The binder covered a patch of strands and adjoining loops on a ubiquitin-like domain-containing protein from Blautia. This surface mixes exposed hydrophobic side chains with charged and polar ones. No binding experiment was performed, and every structure and outcome described here was computed.

The target sequence was: MMGKILITLKVPSVEQKFDVLVPDFLPVKDVIPLMAEAVSELTRMMYVSSGAEVLCRDDPSEIFNGEYTLRDYGVADGEYLFLI

The starting design, a 72-residue minibinder, was: MKKYRVEMRLYRDKENGKYIYFLKGFLYDNKTGKLIEAFVTYSYEFDLEKLKKEVNDYFKKNYPDFESKLVN

Computed backbone of the complex, before any changes:
């Protein structure tokens, strides 16, 4: 898939994880709403977006800056990310 | 009533018997009810007082007049 990577998205607020295909070329601030919408659908609307989610690696030493892309952070296929 | 409030929510992740705990603070303007900013911190140990301190310390840098509470 051109410009997309497959990641495992861990969502602690619903205590679930999802394999999602996401664009690596868009700013994180634009990807987060896409992720939130997907999680809402997959949880049958149990997940409700706060509008203030952050994205980080599953060793959460680094909160992603919304102005950068997943490609800028070097996120690879198969990587785990937190949506919090 | 303080000018601002911080509502804190605690989350956890469990993987292979290992826990990570997140505390997320949501800063609101009490006059308007508007969400201004959120901040998240974490710990591999369940230490709620440490996590609360980190959230409070983050917000008091720019918003010294607030109260905070943990919500479910």
């Amino acid at each position: 898939m051109m410009g997309k990577i497959l990641i495992t998205l861990k969502v602690p607020s619903v205590e679930q994880k999802f394999d999602v295909l996401v664009p690596d070329f868009l700013p994180v601030k634009d990807v987060i709403p896409l992720m939130a919408e997907a999680v809402s659908e997959l949880t049958r609307m149990m997940y409700v977006s706060s509008g203030a989610e952050v994205l980080c690696r599953d060793d959460p030493s680094e909160i992603f800056n919304g102005e950068y892309t997943l490609r800028d952070y070097g996120v690879a296929d198969g990587e785990y990310l937190f949506l919090i | 009533m303080k000018k601002y409030r911080v509502e804190m929510r605690l989350y956890r992740d469990k993987e292979n018997g290992k826990y990570i705990y997140f505390l997320k603070g949501f800063l609101y303007d009490n006059k308007t009810g508007k969400l201004i900013e959120a901040f998240v911190t974490y710990s591999y140990e369940f230490d709620l007082e440490k996590l609360k301190k980190e959230v409070n310390d983050y917000f008091k840098k720019n918003y010294p007049d607030f109260e905070s509470k943990l919500v479910n």

The binder faced the target with three strands. Each mutant was built on, and compared with, the best design so far, here called the working design.

With D13->W, in the binder's first strand, the predicted grip on the target tightened greatly. The aspartate had formed a salt bridge with target K10 and rested against F82. Tryptophan gave up the bridge but lay against target K10, V11, P12, E15, Q16, K17 and F82. Elsewhere, binder V40 reached target V54, and binder Y44 lost its original hydrogen bond to D59. The broad indole ring probably buried enough surface to outweigh an exposed charge pair. This mutant became the working design.

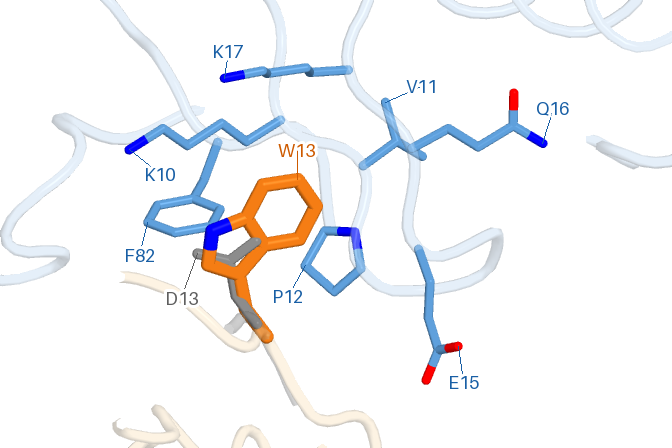
D13->W beside target K10, V11, P12, E15, Q16, K17 and F82, with the old side chain in gray, the new one in orange and target residues in blue. Dashes in these pictures mark polar contacts in a single prediction; a bond that most other predictions lack is treated as absent in the text.

The pair A38->S and V71->L was likely neutral for binding. In the third strand, serine added a hydrogen bond to the backbone of target A52, which alanine had only grazed, while binder V40 lost touch with V54. Position 71, in a loop, made no lasting contact with either side chain. An exposed hydrogen bond may gain little over one to water, and neither mutation was kept.

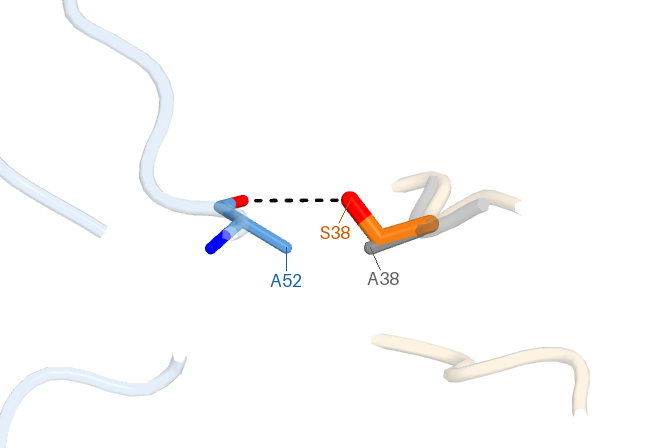
A38->S beside target A52.

Carrying L10->F and Y44->K, the binder was probably stronger than the working design. Position 10, in the first strand, had no stable target contact before or after. Loop residue Y44 had been hydrogen-bonded to the backbone of target D59, whereas lysine only brushed that residue. These contacts do not explain the gain, although a positive charge might suit this acidic target loop. Both mutations entered the working design.

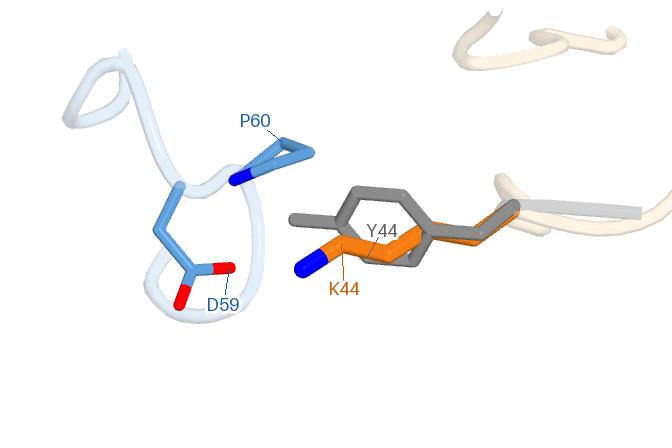
Y44->K near target D59 and P60.

Together, K24->Q, A38->W and V40->W produced much looser predicted binding. In the second strand, K24 had packed against target I84 and hydrogen-bonded to the backbones of A52 and I84; glutamine lost the A52 bond. W38 lay on target A52 and V54, W40 extended the valine's contacts with V54 and I84 to C56, P60 and I63, and binder F26 reached A52. The lost bond or crowding by the large rings may have outweighed this added contact. The mutant was discarded.

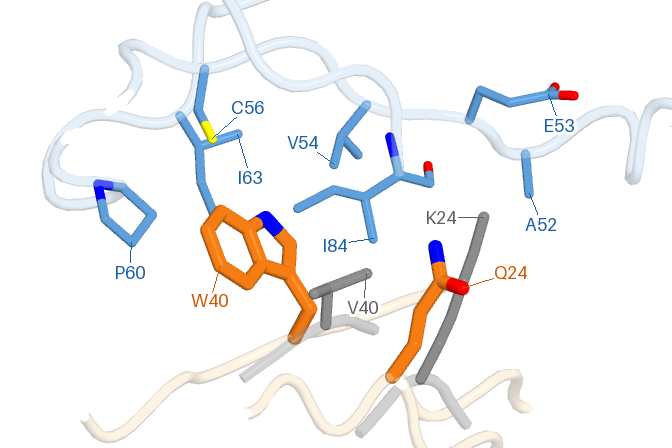
V40->W and K24->Q among target A52, E53, V54, C56, P60, I63 and I84.

For F22->W with A38->E and K44->G, the computed result was a large loss of binding, and the working design stood. W22, in the second strand, retained the phenylalanine's contacts with target P12, P60, F82 and I84. E38 settled against A52, and G44 lost the faint contact with D59. Binder I20 also parted from target P60, and V40 from I84. A more flexible loop, or an added acid near an acidic surface, could have disturbed the fit.

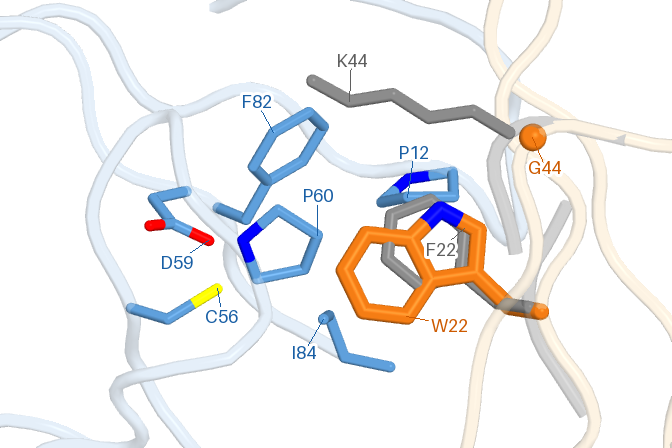
F22->W and K44->G with target P12, C56, D59, P60, F82 and I84.

The modelled grip loosened with K24->R and F26->H, both in the second strand, and neither was retained. Arginine still lay against target I84 but made neither of the lysine's backbone hydrogen bonds. Histidine touched target A52 where phenylalanine had touched S50, and binder L35 also met A52. Positive charge alone seemed insufficient at position 24, perhaps because lysine's compact amino group fits the backbone oxygens better, though F26->H may share the blame.

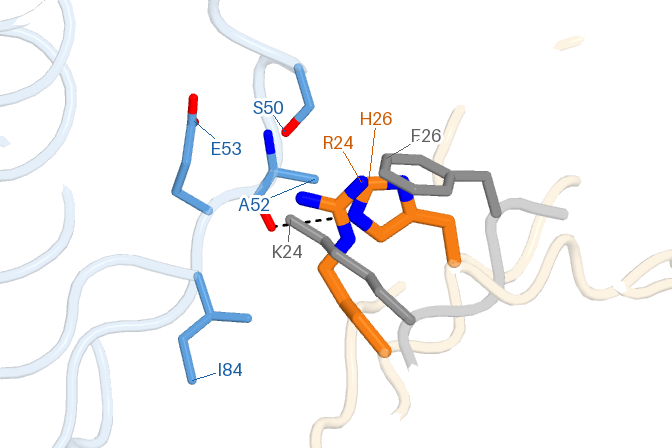
K24->R and F26->H near target S50, A52, E53 and I84.

The combination of E15->N, I20->Y and Y42->H was likely detrimental to binding and was set aside. Binder E15, in the first strand, exchanged its salt bridge with target K10 for a hydrogen bond. Y20, in the second strand, still covered target P60 and F82. H42, in the third, stayed on P60 and S61 and added a hydrogen bond to the P60 backbone, while binder W13 touched K17. With the packing preserved, the lost charge pair was a plausible cause.

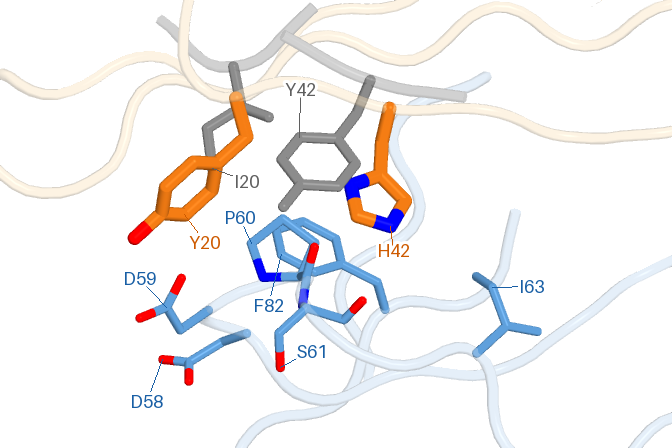
I20->Y and Y42->H with target D58, D59, P60, S61, I63 and F82.

With Y11->H, E15->W and Y42->S, the binder was probably far weaker, and it was rejected. It could not be placed reliably on the target, so its new contacts were unknown. The mutations removed the first-strand tyrosine lying on target P12 and S13, the acid paired with K10, and the ring covering P60 and S61. Losing such widely separated supports may have been too much.

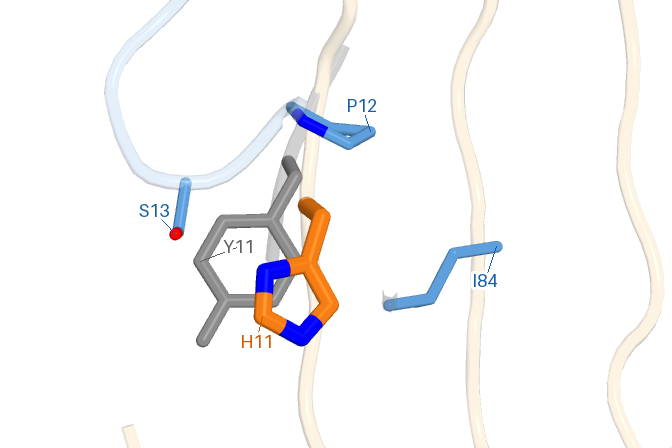
Y11->H near target P12, S13 and I84.

On its own, F22->W produced predicted binding about equal to that of the working design, and was not adopted. The larger ring met the same target residues, P12, P60, F82 and I84, while binder V40 slipped off V54. This hydrophobic patch apparently accepted either aromatic. The earlier loss with F22->W therefore probably arose from A38->E, K44->G or the combination.

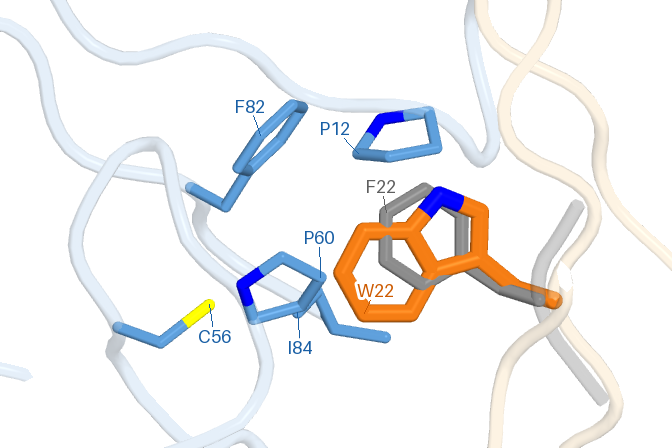
F22->W against target P12, C56, P60, F82 and I84.

For E15->W with K44->R, the prediction was a large loss relative to the working design, which remained unchanged. Tryptophan scarcely reached target K10, the glutamate's former partner. Arginine formed a salt bridge with target D59, and binder W13 touched K17. The bridge gained at the loop apparently could not replace the one lost at K10, although the mutations were not separated.

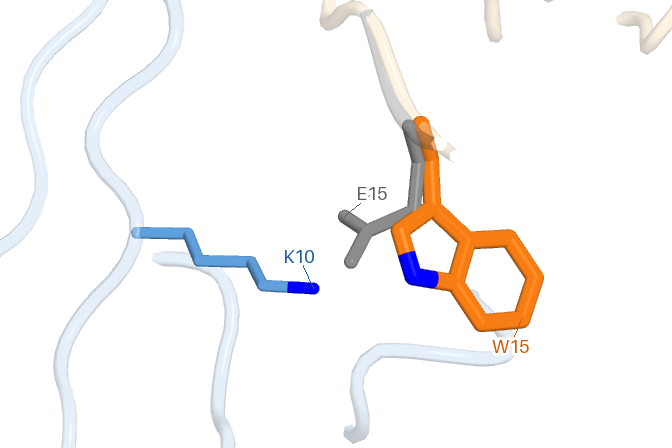
E15->W beside target K10.

The predicted grip of the V40->K mutant loosened, so valine stayed. It had packed against target V54 and I84; lysine left V54, lay along I63 and I84, and hydrogen-bonded to the P60 backbone. Binder R12 gained a salt bridge with target E15, but binder E15 came close to the like-charged target D58. That repulsion, and the cost of placing a charge among hydrophobic side chains, may account for the decline.

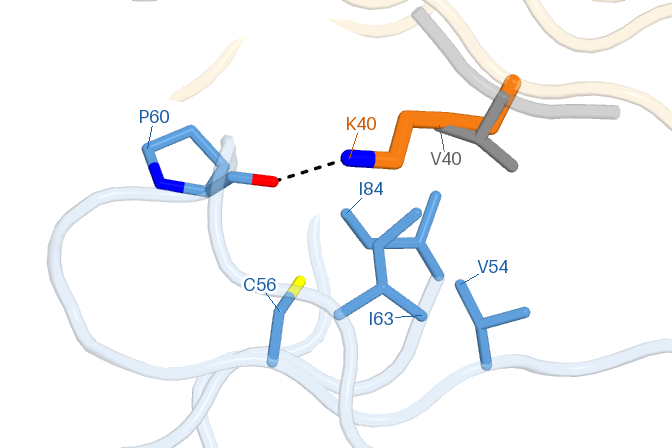
V40->K among target V54, C56, P60, I63 and I84.

The set R12->L, E15->A and I20->V was likely very detrimental to binding and was dropped. In the first strand, R12 had skimmed target P12 and E15, and leucine skimmed only P12. Alanine abolished the salt bridge to K10, and the shorter valine kept target P60 but lost F82. Binder Y42 gained a hydrogen bond to the S61 backbone, probably too little to offset the lost charge pairing and packing.

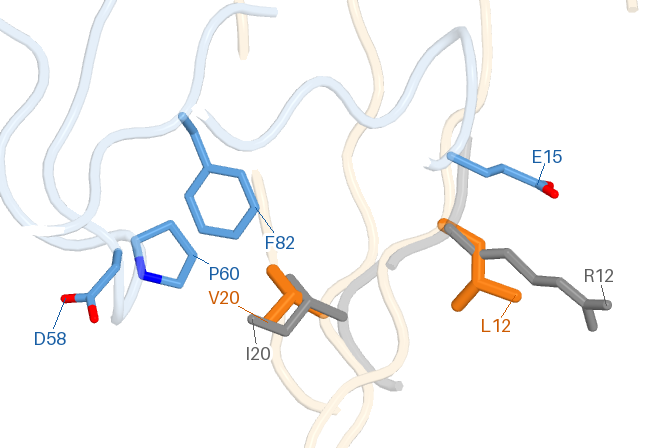
I20->V and R12->L with target E15, D58, P60 and F82.

Bearing E15->Y, A38->V and Y42->F, the binder was expected to be much weaker, and none of these was carried forward. Y15 made only glancing contact with target K10. V38 packed against A52, F42 preserved the tyrosine's contacts with P60 and S61, and binder W13 touched K17. The missing salt bridge was again the most evident defect, though the other mutations may have contributed.

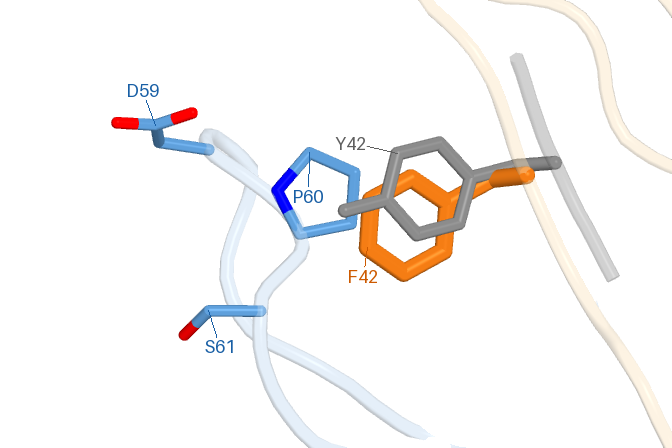
Y42->F beside target D59, P60 and S61.

Y11->S with K24->Y produced far looser computed binding and was abandoned. No dependable bound arrangement emerged. Serine was presumably too small to cover target P12 and S13, and tyrosine lacked the amino group that had bonded to the backbones of A52 and I84. Either change could have unseated the binder.

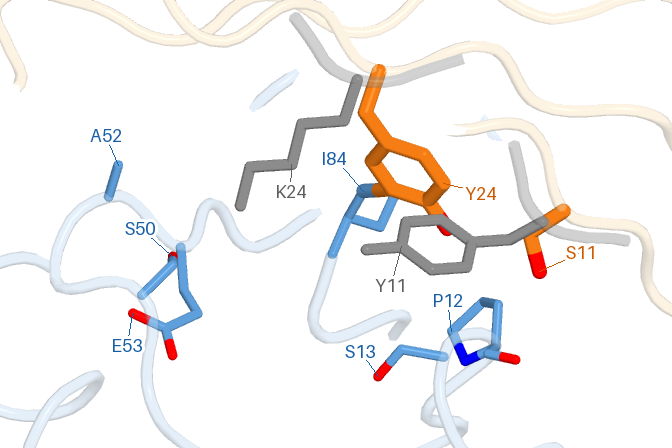
K24->Y and Y11->S with target P12, S13, S50, A52, E53 and I84.

For F26->W, L35->F and K44->A, the modelled result was a steep loss of binding, leaving the working design in place. W26 only grazed target S50 and A52, whereas phenylalanine had packed on S50. F35, in the third strand, firmed up the leucine's marginal contact with A52, and A44 lost D59. Binder W13 touched target K17, but I20 left P60 and binder E15 approached the acidic D58. Extra bulk at one edge, or the missing lysine at the other, may have shifted the sheet.

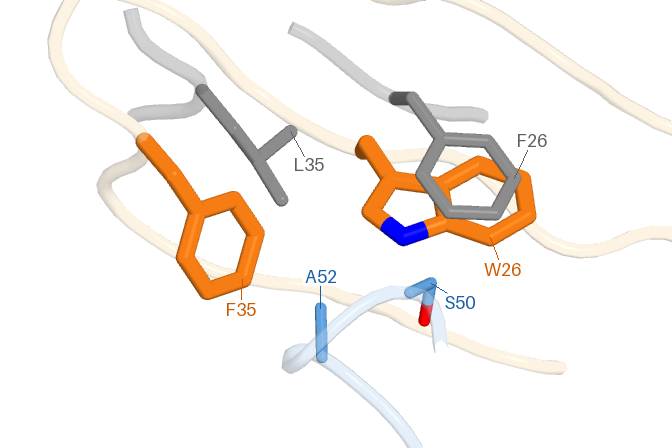
F26->W and L35->F beside target S50 and A52.

With W13->F, E15->Y and V40->T, the predicted grip loosened sharply, and the mutant was discarded. Its position on the target was too uncertain to assign contacts. The mutations shrank the ring lying between target K10 and F82, removed the acid paired with K10, and put a hydroxyl where valine had met V54 and I84. Each was a plausible liability.

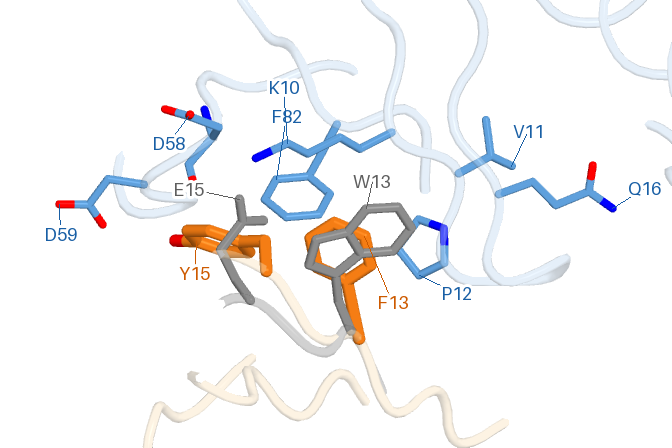
W13->F and E15->Y, laid onto the earlier design's pose, with target K10, V11, P12, Q16, D58, D59 and F82.

The combination of E7->D, Y11->M and A38->S was likely beneficial for binding, and all three joined the working design. Methionine kept the tyrosine's contacts with target P12 and S13 and also reached I84. Position 7, in the first strand, remained clear of the target, and S38 only brushed A52. Binder R12 formed a salt bridge with target E15, W13 touched K17 and F26 reached A52, while V40 left V54. The flexible, hydrophobic methionine may have let the sheet settle more closely, but it was never tested alone.

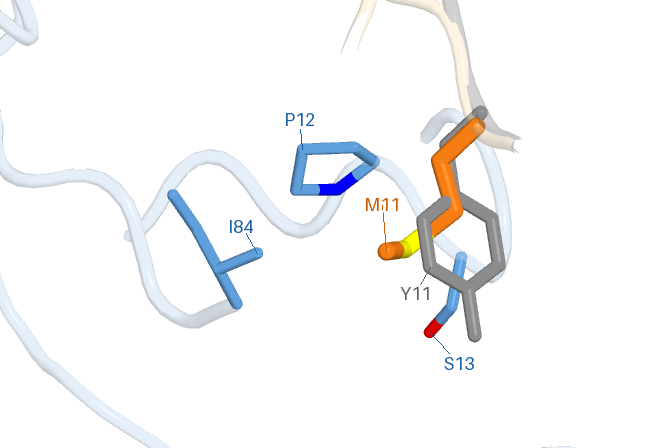
Y11->M with target P12, S13 and I84.

Carrying E15->S, the binder was probably weaker than this new working design, so glutamate was retained. The short, neutral serine lost the salt bridge to target K10 and found no other steady partner. This single mutation gave the most direct support for the charge pair, and agreed with the losses in every earlier mutant that replaced binder E15.

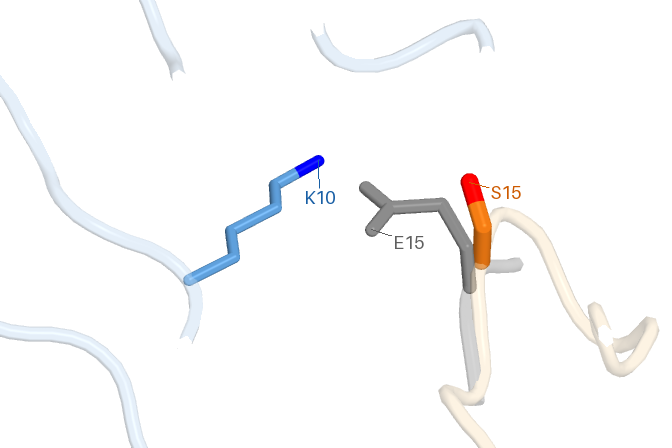
E15->S beside target K10.

W13->Y with K24->W produced much looser predicted binding and was not kept. The complex could not be modelled with confidence. Tyrosine offered less surface for the target stretch from K10 to K17 and for F82, while tryptophan probably could not reproduce the lysine's bonds to A52 and I84. Their separate costs were unresolved.

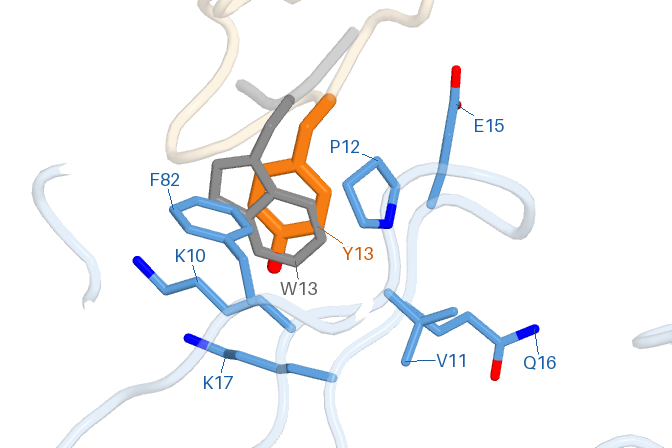
W13->Y among target K10, V11, P12, E15, Q16, K17 and F82.

The best design overall carried E7->D, L10->F, Y11->M, D13->W, A38->S and Y44->K. It was predicted to bind far better than the starting design, through a confidently modelled interface.

Its sequence was: MKKYRVDMRFMRWKENGKYIYFLKGFLYDNKTGKLIESFVTYSKEFDLEKLKKEVNDYFKKNYPDFESKLVN

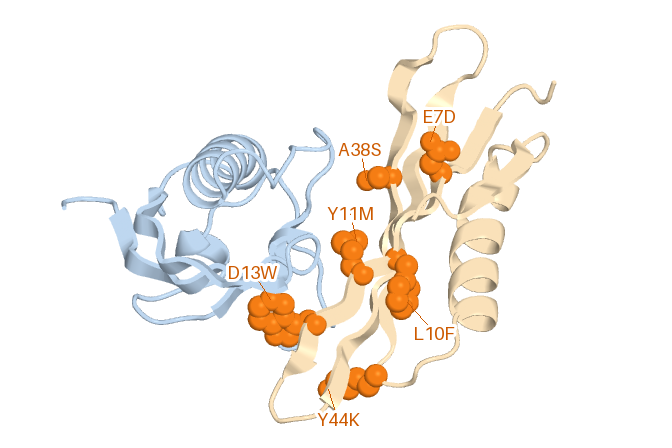
The whole final complex, with the target in pale blue, the binder in pale orange and side chains that differ from the start as orange spheres.

The predictions favored hydrophobic cover of target P12, P60, F82 and I84, bordered by well-placed charges. The clearest preferences were tryptophan at binder position 13, spread across target K10 to P12, E15 to K17 and F82, and glutamate at 15, paired with target K10. Position 22 accepted phenylalanine or tryptophan, and position 40 did better with valine than lysine. Evidence from combined mutations also favored lysine at 24, bonded to the backbones of target A52 and I84, and methionine at 11, against P12, S13 and I84. Binder R12 paired with target E15, while I20, F26 and Y42 completed the packing.

The predictions argued against removing the acid at binder position 15 or putting lysine at 40. Less directly, they disfavored replacing K24, shrinking W13, placing small or polar residues at 11, and crowding the surface around target S50, A52 and V54 with larger rings. Added contacts seldom appeared to compensate for the loss of one already well fitted.